Q: How does a nanobody grip a site where greasy leucine, valine and phenylalanine side chains lie among acidic groups and exposed backbone? The target is acetolactate synthase from Jannaschia, possibly just one domain.

Target sequence: MIRVAALLLAVATPVVAQETIPSGQALVLWEVMWERIEGGGTQAVLRFIAPGVAREGGTVGPEAALTDLDWLCATHAVPLSRLPAARADSVVITMMDRPVPRGVTDPDATQYFGLYTIENGECSPEDY

Starting nanobody: QVQLQESGGGLVQPGGSLRLSCAASGSILMIIGMGWYRQTPGNQRELVATINSFGRLKYADSLKGRFTISRENAENTVYLQMNSLKPEDTAIYYCKYLVIRLTGNAGEYWGQGTQVTVSS

Structure prediction before any mutation:
Amino acid sequence: MIRVAALLLAVATPVVAQETIPSGQALVLWEVMWERIEGGGTQAVLRFIAPGVAREGGTVGPEAALTDLDWLCATHAVPLSRLPAARADSVVITMMDRPVPRGVTDPDATQYFGLYTIENGECSPEDY
Amino acid sequence: QVQLQESGGGLVQPGGSLRLSCAASGSILMIIGMGWYRQTPGNQRELVATINSFGRLKYADSLKGRFTISRENAENTVYLQMNSLKPEDTAIYYCKYLVIRLTGNAGEYWGQGTQVTVSS
């Protein structure tokens, strides 16, 4: 009686189980755009909807939001910047608790902003 | 869209004090940071002091202890208190704002410059 040994190919899933933002909040990439910088160069703007940062009912405060912004730069802006057509000299990461159209002020909306440069595949905050 | 208004410069004797101010107005979503720079003829603009949206301060090492940066959030205004002024502090002082504009992108804005002259 011959038994065929089934070769179990363990498909090694990435050690990173899922993209988990440090705060654990839900996020949706809403809009990406590129803007010319005064004096030369290009800025990418990545705008996320993050209901968790809301002033009412939200669980993500300013310190956690700052940590999440740094994580978003590393996980979204850095890979994007490796594409020749999408390269940018600086990046703005925005988290909004609700969709806020560009050019519009919404006093009820909560927004957090991170400004970065990308050098050698690393985000450097431009916060002064 | 964004305008900076500087004031407070002028002529002062050595050992004197001046307070510079710079107010920002226009289509600003958020101020990321504010700062002061200075420039003498023939030289590059140099850092004096910065303050960010979280209150973190930076100073040029040589000016630490004599100059103090501060902000007034309600008026979008940054100040530079300059004490124990020396002739070598004579320069044009520029305020700089780093902001997020209503259009969602960042912008860097400079004031027109204010002359500070320290002489007998």
């Amino acid at each position: 009686m011959i038994r065929v040994a089934a070769l179990l190919l363990a498909v090694a899933t990435p050690v990173v189980a899922q993209e988990t933002i440090p705060s654990g909040q839900a996020l949706v990439l809403w809009e990406v755009m590129w803007e010319r910088i005064e004096g030369g160069g290009t800025q990418a703007v990545l705008r996320f909807i993050a209901p968790g940062v809301a002033r009412e009912g939200g669980t993500v405060g300013p310190e956690a939001a700052l940590t999440d912004l740094d994580w978003l730069c590393a996980t979204h802006a850095v890979p994007l910047s490796r594409l020749p057509a999408a390269r940018a000299d600086s990046v703005v990461i925005t988290m909004m608790d609700r969709p806020v159209p560009r050019g519009v002020t919404d006093p009820d909306a909560t927004q957090y902003f991170g400004l970065y440069t990308i050098e050698n595949g690393e985000c450097s905050p431009e916060d002064y | 869209q964004v305008q900076l208004q500087e004031s407070g410069g002028g002529l002062v004797q050595p050992g004197g004090s001046l307070r510079l101010s710079c107010a920002a107005s226009g289509s600003i979503l958020m101020i990321i940071g504010m700062g002061w720079y200075r420039q003498t003829p023939g030289n590059q603009r140099e850092l004096v002091a910065t303050i960010n949206s979280f209150g973190r301060l930076k100073y040029a090492d040589s000016l630490k202890g004599r100059f103090t940066i501060s902000r007034e959030n309600a008026e979008n205004t940054v100040y530079l208190q300059m004490n124990s002024l020396k002739p070598e502090d004579t320069a044009i002082y520029y305020c700089k704002y780093l902001v997020i504009r209503l259009t969602g992108n960042a912008g860097e804005y400079w004031g027109q410059g204010t002359q500070v002259t320290v002489s007998s």

A: It has to cover the nonpolar surface without leaving polar groups unpaired. Every structure and binding verdict here comes from computation, not experiment. Numbering runs sequentially along each chain, without an antibody scheme. Mutations are always in the binder, and each candidate is compared with the template, the best design so far.

Q: What happens with Phe54 to Leu, Arg56 to Ser and Leu98 to Phe?

A: They are predicted to weaken binding greatly, leaving no reliable pose. In the template, Phe54 rests against the target's Leu66, Arg56 forms a salt bridge with its Asp127, and Leu98 meets its Leu115 and Tyr128. Serine cannot keep that bridge, but any of the changes could be responsible.

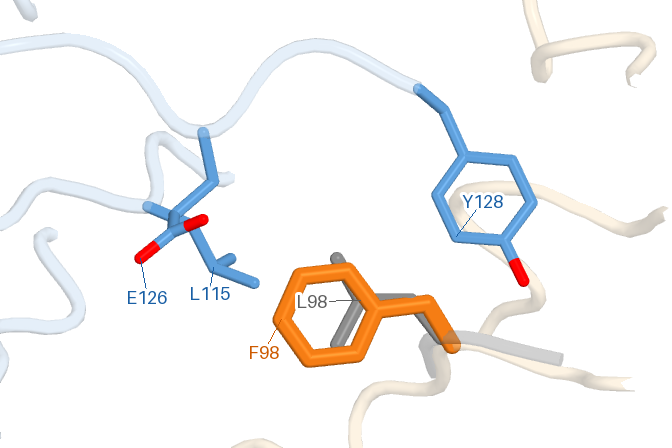
Leu98 to Phe near target Leu115, Glu126 and Tyr128, with the old side chain gray, the new one orange and target residues blue. Here and below, any dashes link polar atoms that lie close in one sampled model; the text counts only contacts that most of the models share.

Q: And Ile32 to Thr, Asn52 to Val and Arg56 to Lys?

A: Predicted binding falls sharply, and the placement is uncertain. Ile32 and Arg56 both engage the target's Asp127, whose backbone hydrogen-bonds with the binder's Asn52. Lysine preserves the charge, but all these contacts are disturbed at once.

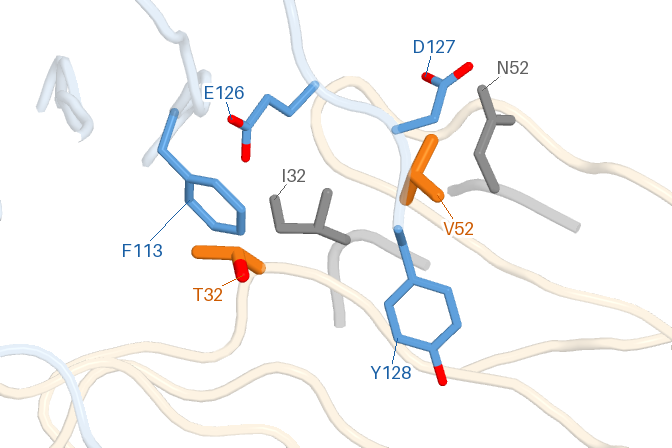
Asn52 to Val and Ile32 to Thr, with target Phe113, Glu126, Asp127 and Tyr128.

Q: What about Thr103 to Ile alone, in CDR3?

A: It is predicted to weaken binding severely, with no dependable pose. Thr103 only grazes the target's Met33, Arg102 and Gly103, so the contacts do little to explain this.

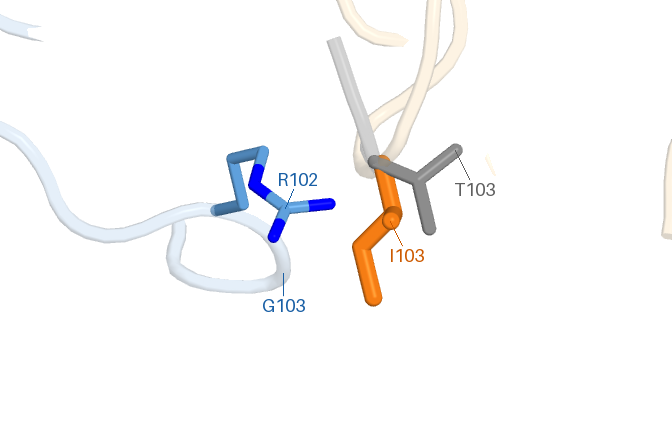
Thr103 to Ile, laid onto the template's pose, beside target Arg102 and Gly103.

Q: How do Asn52 to Pro, Leu102 to Asp and Thr103 to His fare?

A: Modelled binding is far weaker, and no convincing complex forms. Proline cannot reproduce the side-chain hydrogen bond of Asn52. Leu102 lies against the target's Gly103, their backbones hydrogen-bonded, and a charge might suit that spot poorly.

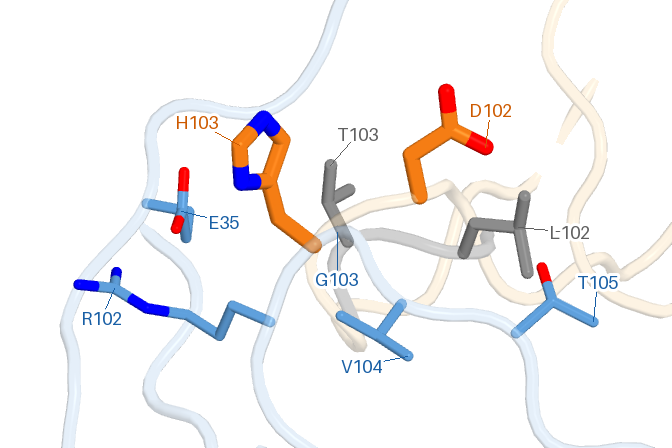
Leu102 to Asp and Thr103 to His, with target Glu35, Arg102, Gly103, Val104 and Thr105.

Q: Take Asn52 to Tyr, Arg56 to His and Leu102 to Ile.

A: These are predicted to weaken binding heavily, and the pose is unresolved. Tyrosine adds bulk beside the target's Asp127 and Tyr128, while histidine, shorter and mostly neutral, is a doubtful substitute in the salt bridge. Their effects cannot be separated from that of Ile102.

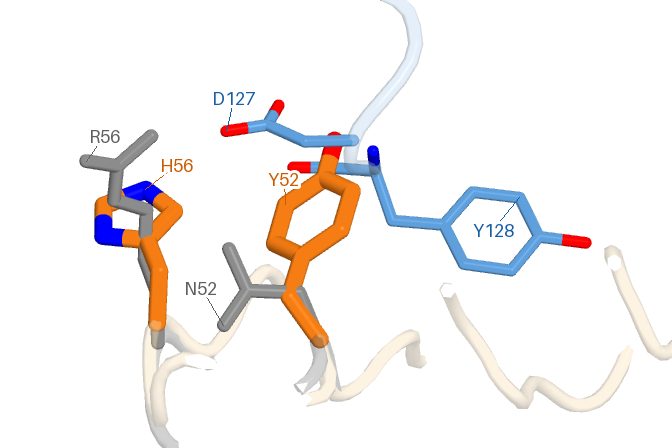
Asn52 to Tyr and Arg56 to His, laid onto the template's pose, near target Asp127 and Tyr128.

Q: What does Arg56 to Glu do by itself?

A: A large loss of binding is predicted, without a trustworthy pose. The salt-bridge partner of the target's Asp127 becomes another acid, so attraction probably turns into repulsion.

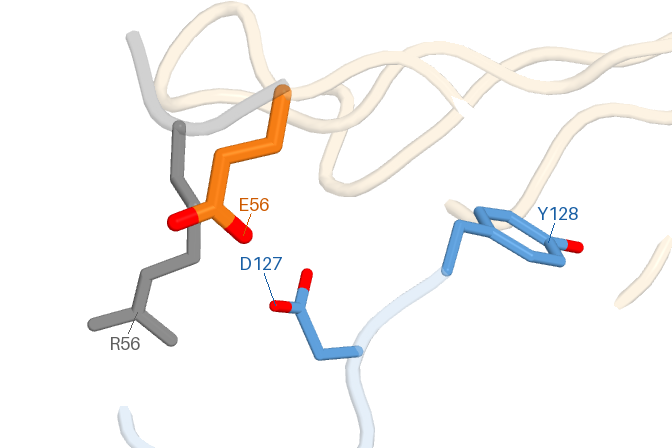
Arg56 to Glu beside target Asp127 and Tyr128.

Q: What about Met30 to Asp, Asn52 to Lys and Thr103 to Asn?

A: They are predicted to strengthen binding, and this candidate becomes the template. Asn103 hydrogen-bonds to the target's Glu35 and Arg102, a firmer attachment than threonine's. Asp30 keeps contact with the target's Phe113, and Lys52 with its Tyr128, though the bond to its Asp127 backbone goes. The binder's Lys58 takes over the salt bridge from Arg56, while Ile32 and Phe54 reach the target's Leu115 and Pro62, respectively. No single mutation can claim the gain.

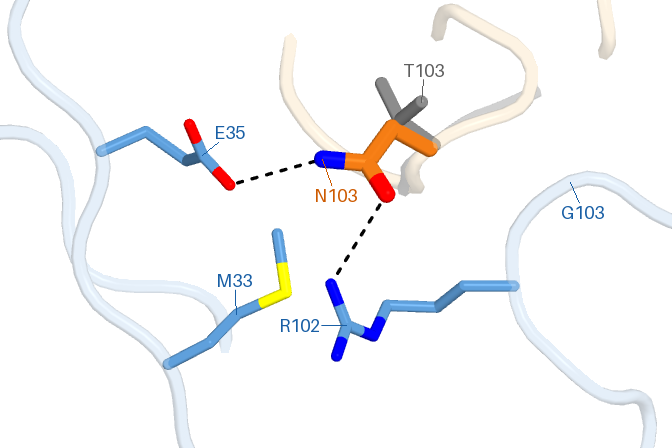
Thr103 to Asn among target Met33, Glu35, Arg102 and Gly103.

Q: And Ile32 to Arg, Leu102 to Thr and Asn105 to Tyr?

A: The combination is predicted to weaken binding, and the pose shifts. Arg32 hydrogen-bonds to the target's Phe113 backbone and Tyr105 to its Glu35, while Thr102 trades the target's Gly103 for its Thr105. The binder's Asp30, Phe54 and Lys58 lose their respective contacts with target Phe113, Pro62 and Asp127, which may outweigh the new bonds.

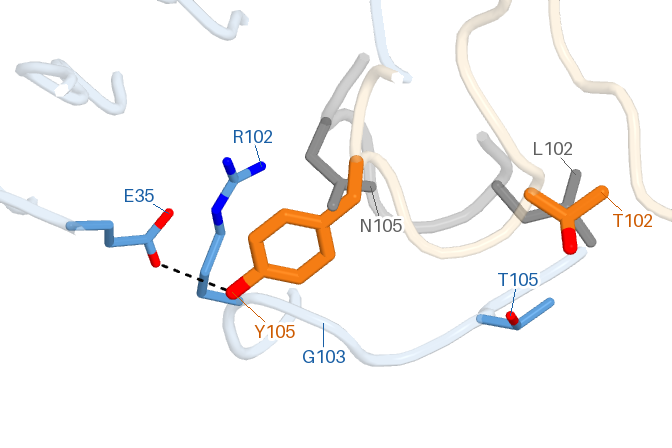
Asn105 to Tyr and Leu102 to Thr, with the old binder laid onto the new pose, near target Glu35, Arg102, Gly103 and Thr105.

Q: How about Leu29 to Pro, Ile32 to Thr and Lys52 to Arg?

A: Binding is expected to be much weaker, with no credible placement. The original residues touch the target's Phe113, Leu115 and Tyr128, respectively. Proline may distort CDR1 and threonine offers less nonpolar surface, but neither is tested alone.

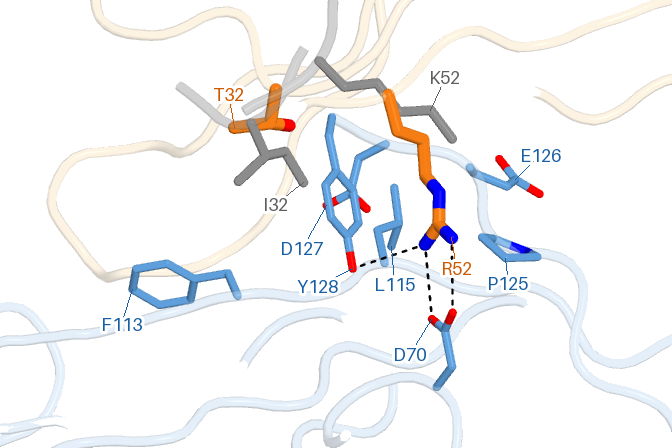
Lys52 to Arg and Ile32 to Thr, with target residues including Phe113, Leu115, Asp127 and Tyr128.

Q: What comes of Leu98 to Arg, Gly104 to Leu and Asn105 to Trp?

A: Predicted binding drops steeply, and the pose is in doubt. Arginine brings charge where leucine sits against the target's Leu115, Glu126 and Tyr128. The other mutations enlarge CDR3 near the target's Val45, Val92 and Glu35, possibly crowding it.

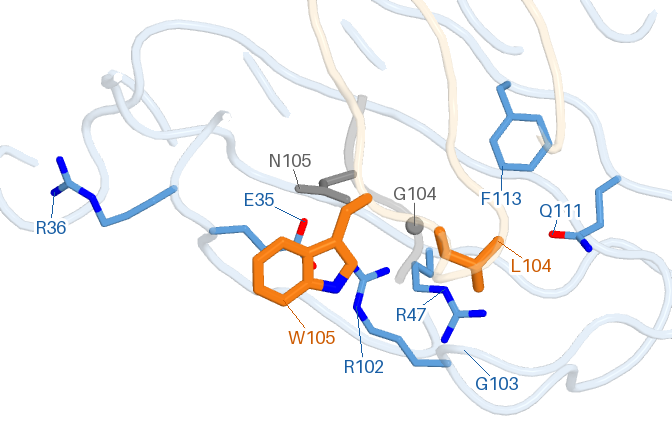
Asn105 to Trp and Gly104 to Leu, with target residues including Glu35, Arg47, Arg102 and Phe113.

Q: And Leu98 to Asp alone?

A: It is predicted to weaken binding greatly. Aspartate only brushes the target's Leu115 and Glu126 and loses its Tyr128. The binder's Thr50 also leaves that tyrosine, and Asn103 loses its hydrogen bonds, although Lys52 reaches the target's Asp127. A short acid probably cannot fill this largely nonpolar space, especially beside a glutamate.

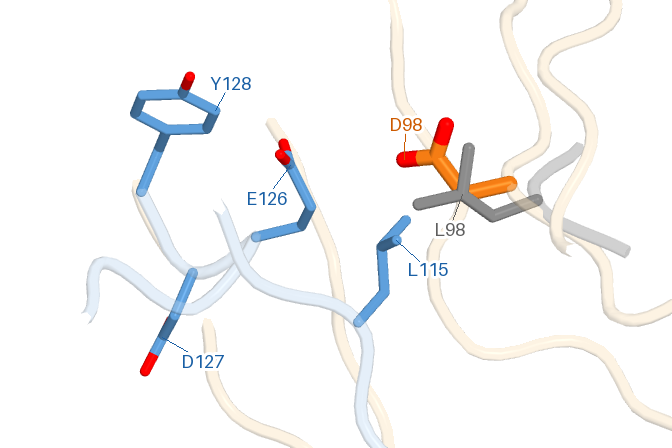
Leu98 to Asp near target Leu115, Glu126, Asp127 and Tyr128.

Q: What does Gly107 to Tyr do?

A: It is predicted to strengthen binding and is carried forward. Glycine has no lasting contact, whereas the ring leans on the target's Ile37, plausibly covering exposed nonpolar surface. The binder's Asn105 also reaches Ile37 and hydrogen-bonds to the target's Gln43. Asn103 exchanges its earlier bonds for one from its backbone to the target's Arg102, and Ile32 leaves the target's Leu115.

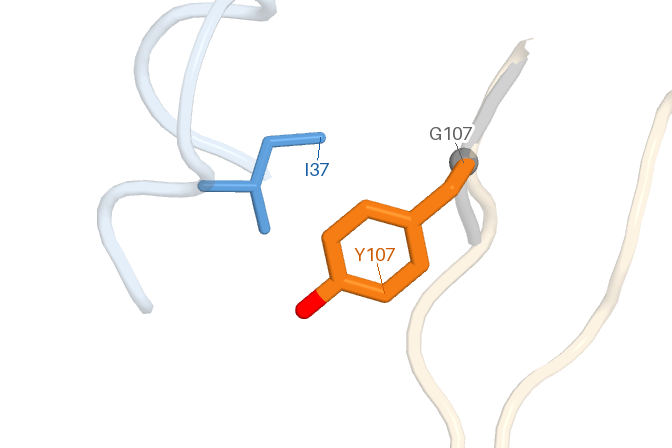
Gly107 to Tyr beside target Ile37.

Q: What about Asn103 to Asp?

A: This mutation is predicted to weaken binding. The backbone hydrogen bond to the target's Arg102 survives, so the contacts give no clear cause. Repulsion from the target's nearby Glu35 is one possibility.

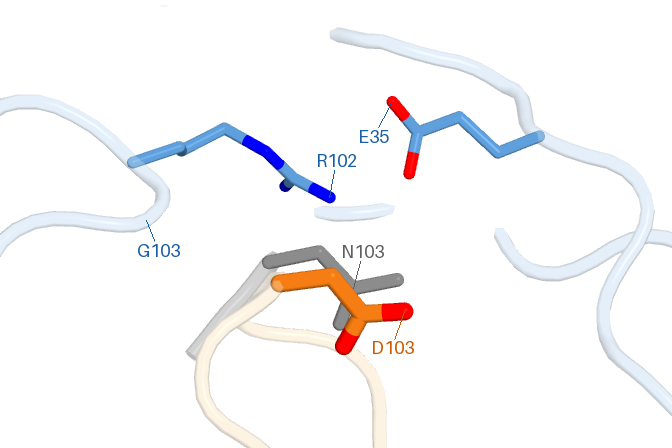
Asn103 to Asp, with target Glu35, Arg102 and Gly103.

Q: How do Gly104 to Ile, Asn105 to Leu and Ala106 to Met fare?

A: Modelled binding is far poorer, with no settled pose. Leucine cannot make the side-chain hydrogen bonds that Asn105 offers the target's Gln43 and Arg102. Ala106 fits against the target's Leu115 with its backbone bonded to Gln43, where methionine may be too large.

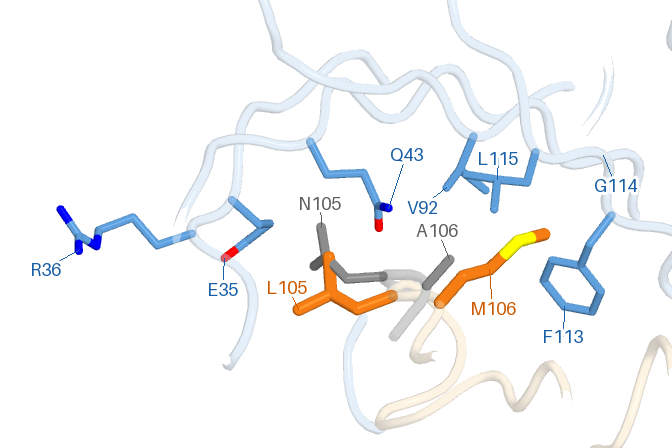
Ala106 to Met and Asn105 to Leu, with target residues including Glu35, Gln43, Val92 and Leu115.

Q: And Gly104 to Met alone?

A: Predicted binding is about unchanged, so the template stays. Glycine skims the target's Val45 and Val92, while methionine reaches its Arg47, Val100 and Arg102. There is apparently room for a flexible side chain, but no net reward.

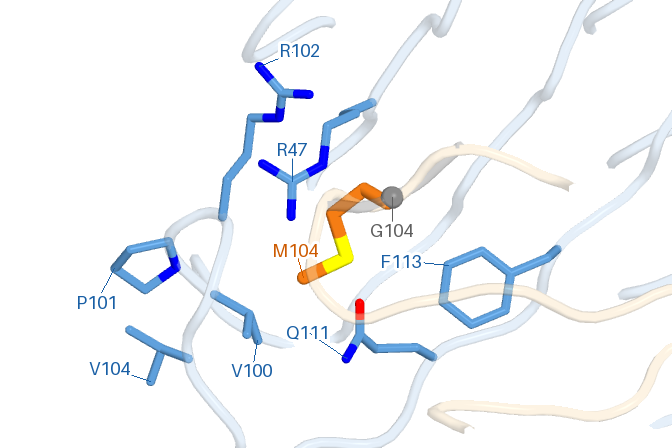
Gly104 to Met, with target residues including Arg47, Val100 and Arg102.

Q: What about Leu29 to Met, Leu98 to Pro and Tyr107 to Gly?

A: They are predicted to weaken binding drastically, leaving the placement unclear. Glycine removes the ring from the target's Ile37, proline replaces the leucine against its Leu115 and Tyr128, and methionine alters the contact with its Phe113. Several nonpolar anchors may suffer together.

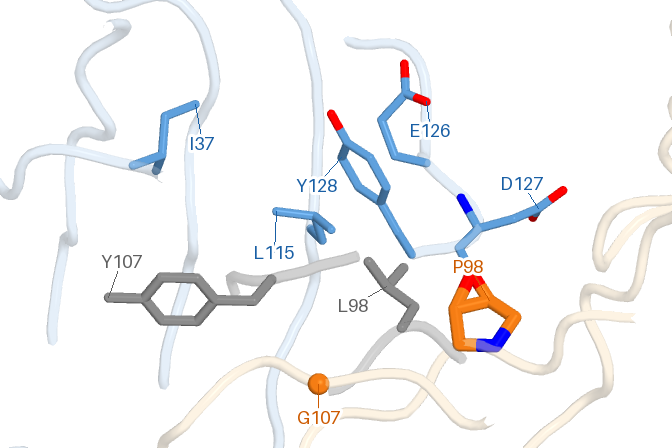
Leu98 to Pro and Tyr107 to Gly, with target Ile37, Leu115, Glu126, Asp127 and Tyr128.

Q: Take Gly33 to Ser, Ser53 to Arg and Glu108 to Lys.

A: These are predicted to strengthen binding, giving a new template. Previously these positions make little or no contact. Now Ser33 touches the target's Asp127, Arg53 hydrogen-bonds to its Phe113 backbone, and Lys108 forms a salt bridge with its Glu126 and a hydrogen bond with its Tyr128. The binder's Ile32 meets Asp127 too, and Lys52 takes over that salt bridge from Lys58. Added positive charge plausibly suits the target's acidic end, though the credit cannot be divided.

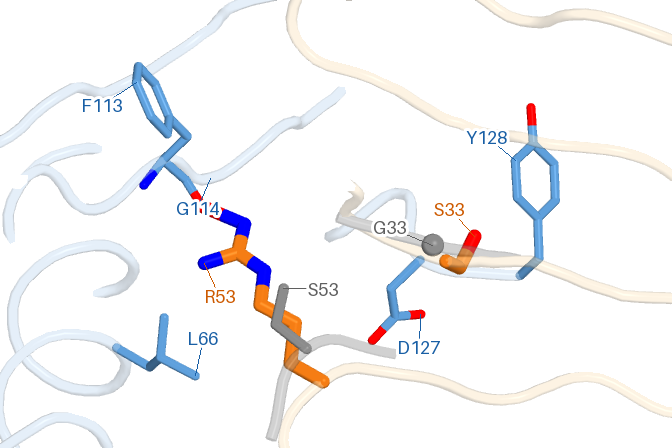
Ser53 to Arg and Gly33 to Ser, with target Leu66, Phe113, Gly114, Asp127 and Tyr128.

Q: And Ile32 to Leu, Leu98 to Ile and Asn105 to Val?

A: Binding is predicted to stay about level, and the template is kept. Leu32 moves from the target's Asp127 to its Phe113, and Ile98 keeps its Tyr128 but swaps Leu115 for Asp127. Val105 touches the target's Glu35, while the bonds from the binder's Asn105 and Asn103 disappear. New nonpolar contacts, including the binder's Ile100 with the target's Val92, may compensate.

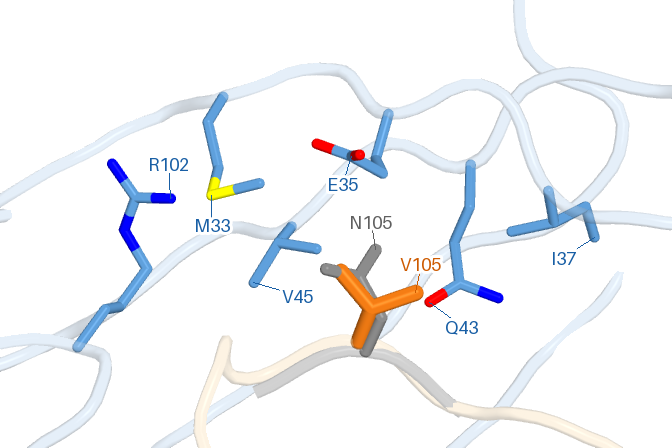
Asn105 to Val, with target Met33, Glu35, Ile37, Gln43, Val45 and Arg102.

Q: Which design is best overall?

A: The one carrying Asp30, Ser33, Lys52, Arg53, Asn103, Tyr107 and Lys108. It is predicted to bind far more strongly than the starting nanobody, with a confidently modelled interface.

Final sequence: QVQLQESGGGLVQPGGSLRLSCAASGSILDIISMGWYRQTPGNQRELVATIKRFGRLKYADSLKGRFTISRENAENTVYLQMNSLKPEDTAIYYCKYLVIRLNGNAYKYWGQGTQVTVSS

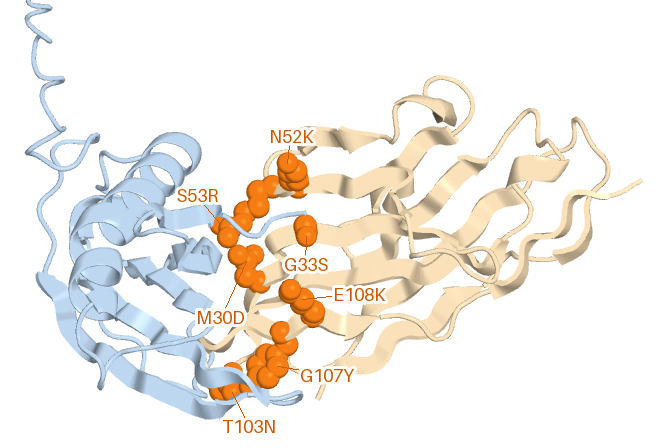
The whole final complex, with the target pale blue, the binder pale orange and side chains that differ from the start as orange spheres.

Q: What does this target want from a binder?

A: The predictions favor nonpolar cover: an aliphatic residue at binder position 98 against the target's Leu115 and Tyr128, Leu29 and Ile100 against its Phe113, Phe54 against its Pro62 and Leu66, and Tyr107 over its Ile37. They also favor positive partners for the target's Glu126 and Asp127, here Lys108 and Lys52, with Arg53 reaching its Phe113 backbone. The binder's CDR3 backbone at 102, 103 and 106 bonds to the target's Gly103, Arg102 and Gln43, respectively, and asparagine suits 103.

They argue against acids at binder positions 56, 98 and 103, and against isoleucine at 103. Prolines and several bulky CDR3 substitutions at once also look risky, although that evidence comes only from combined mutations.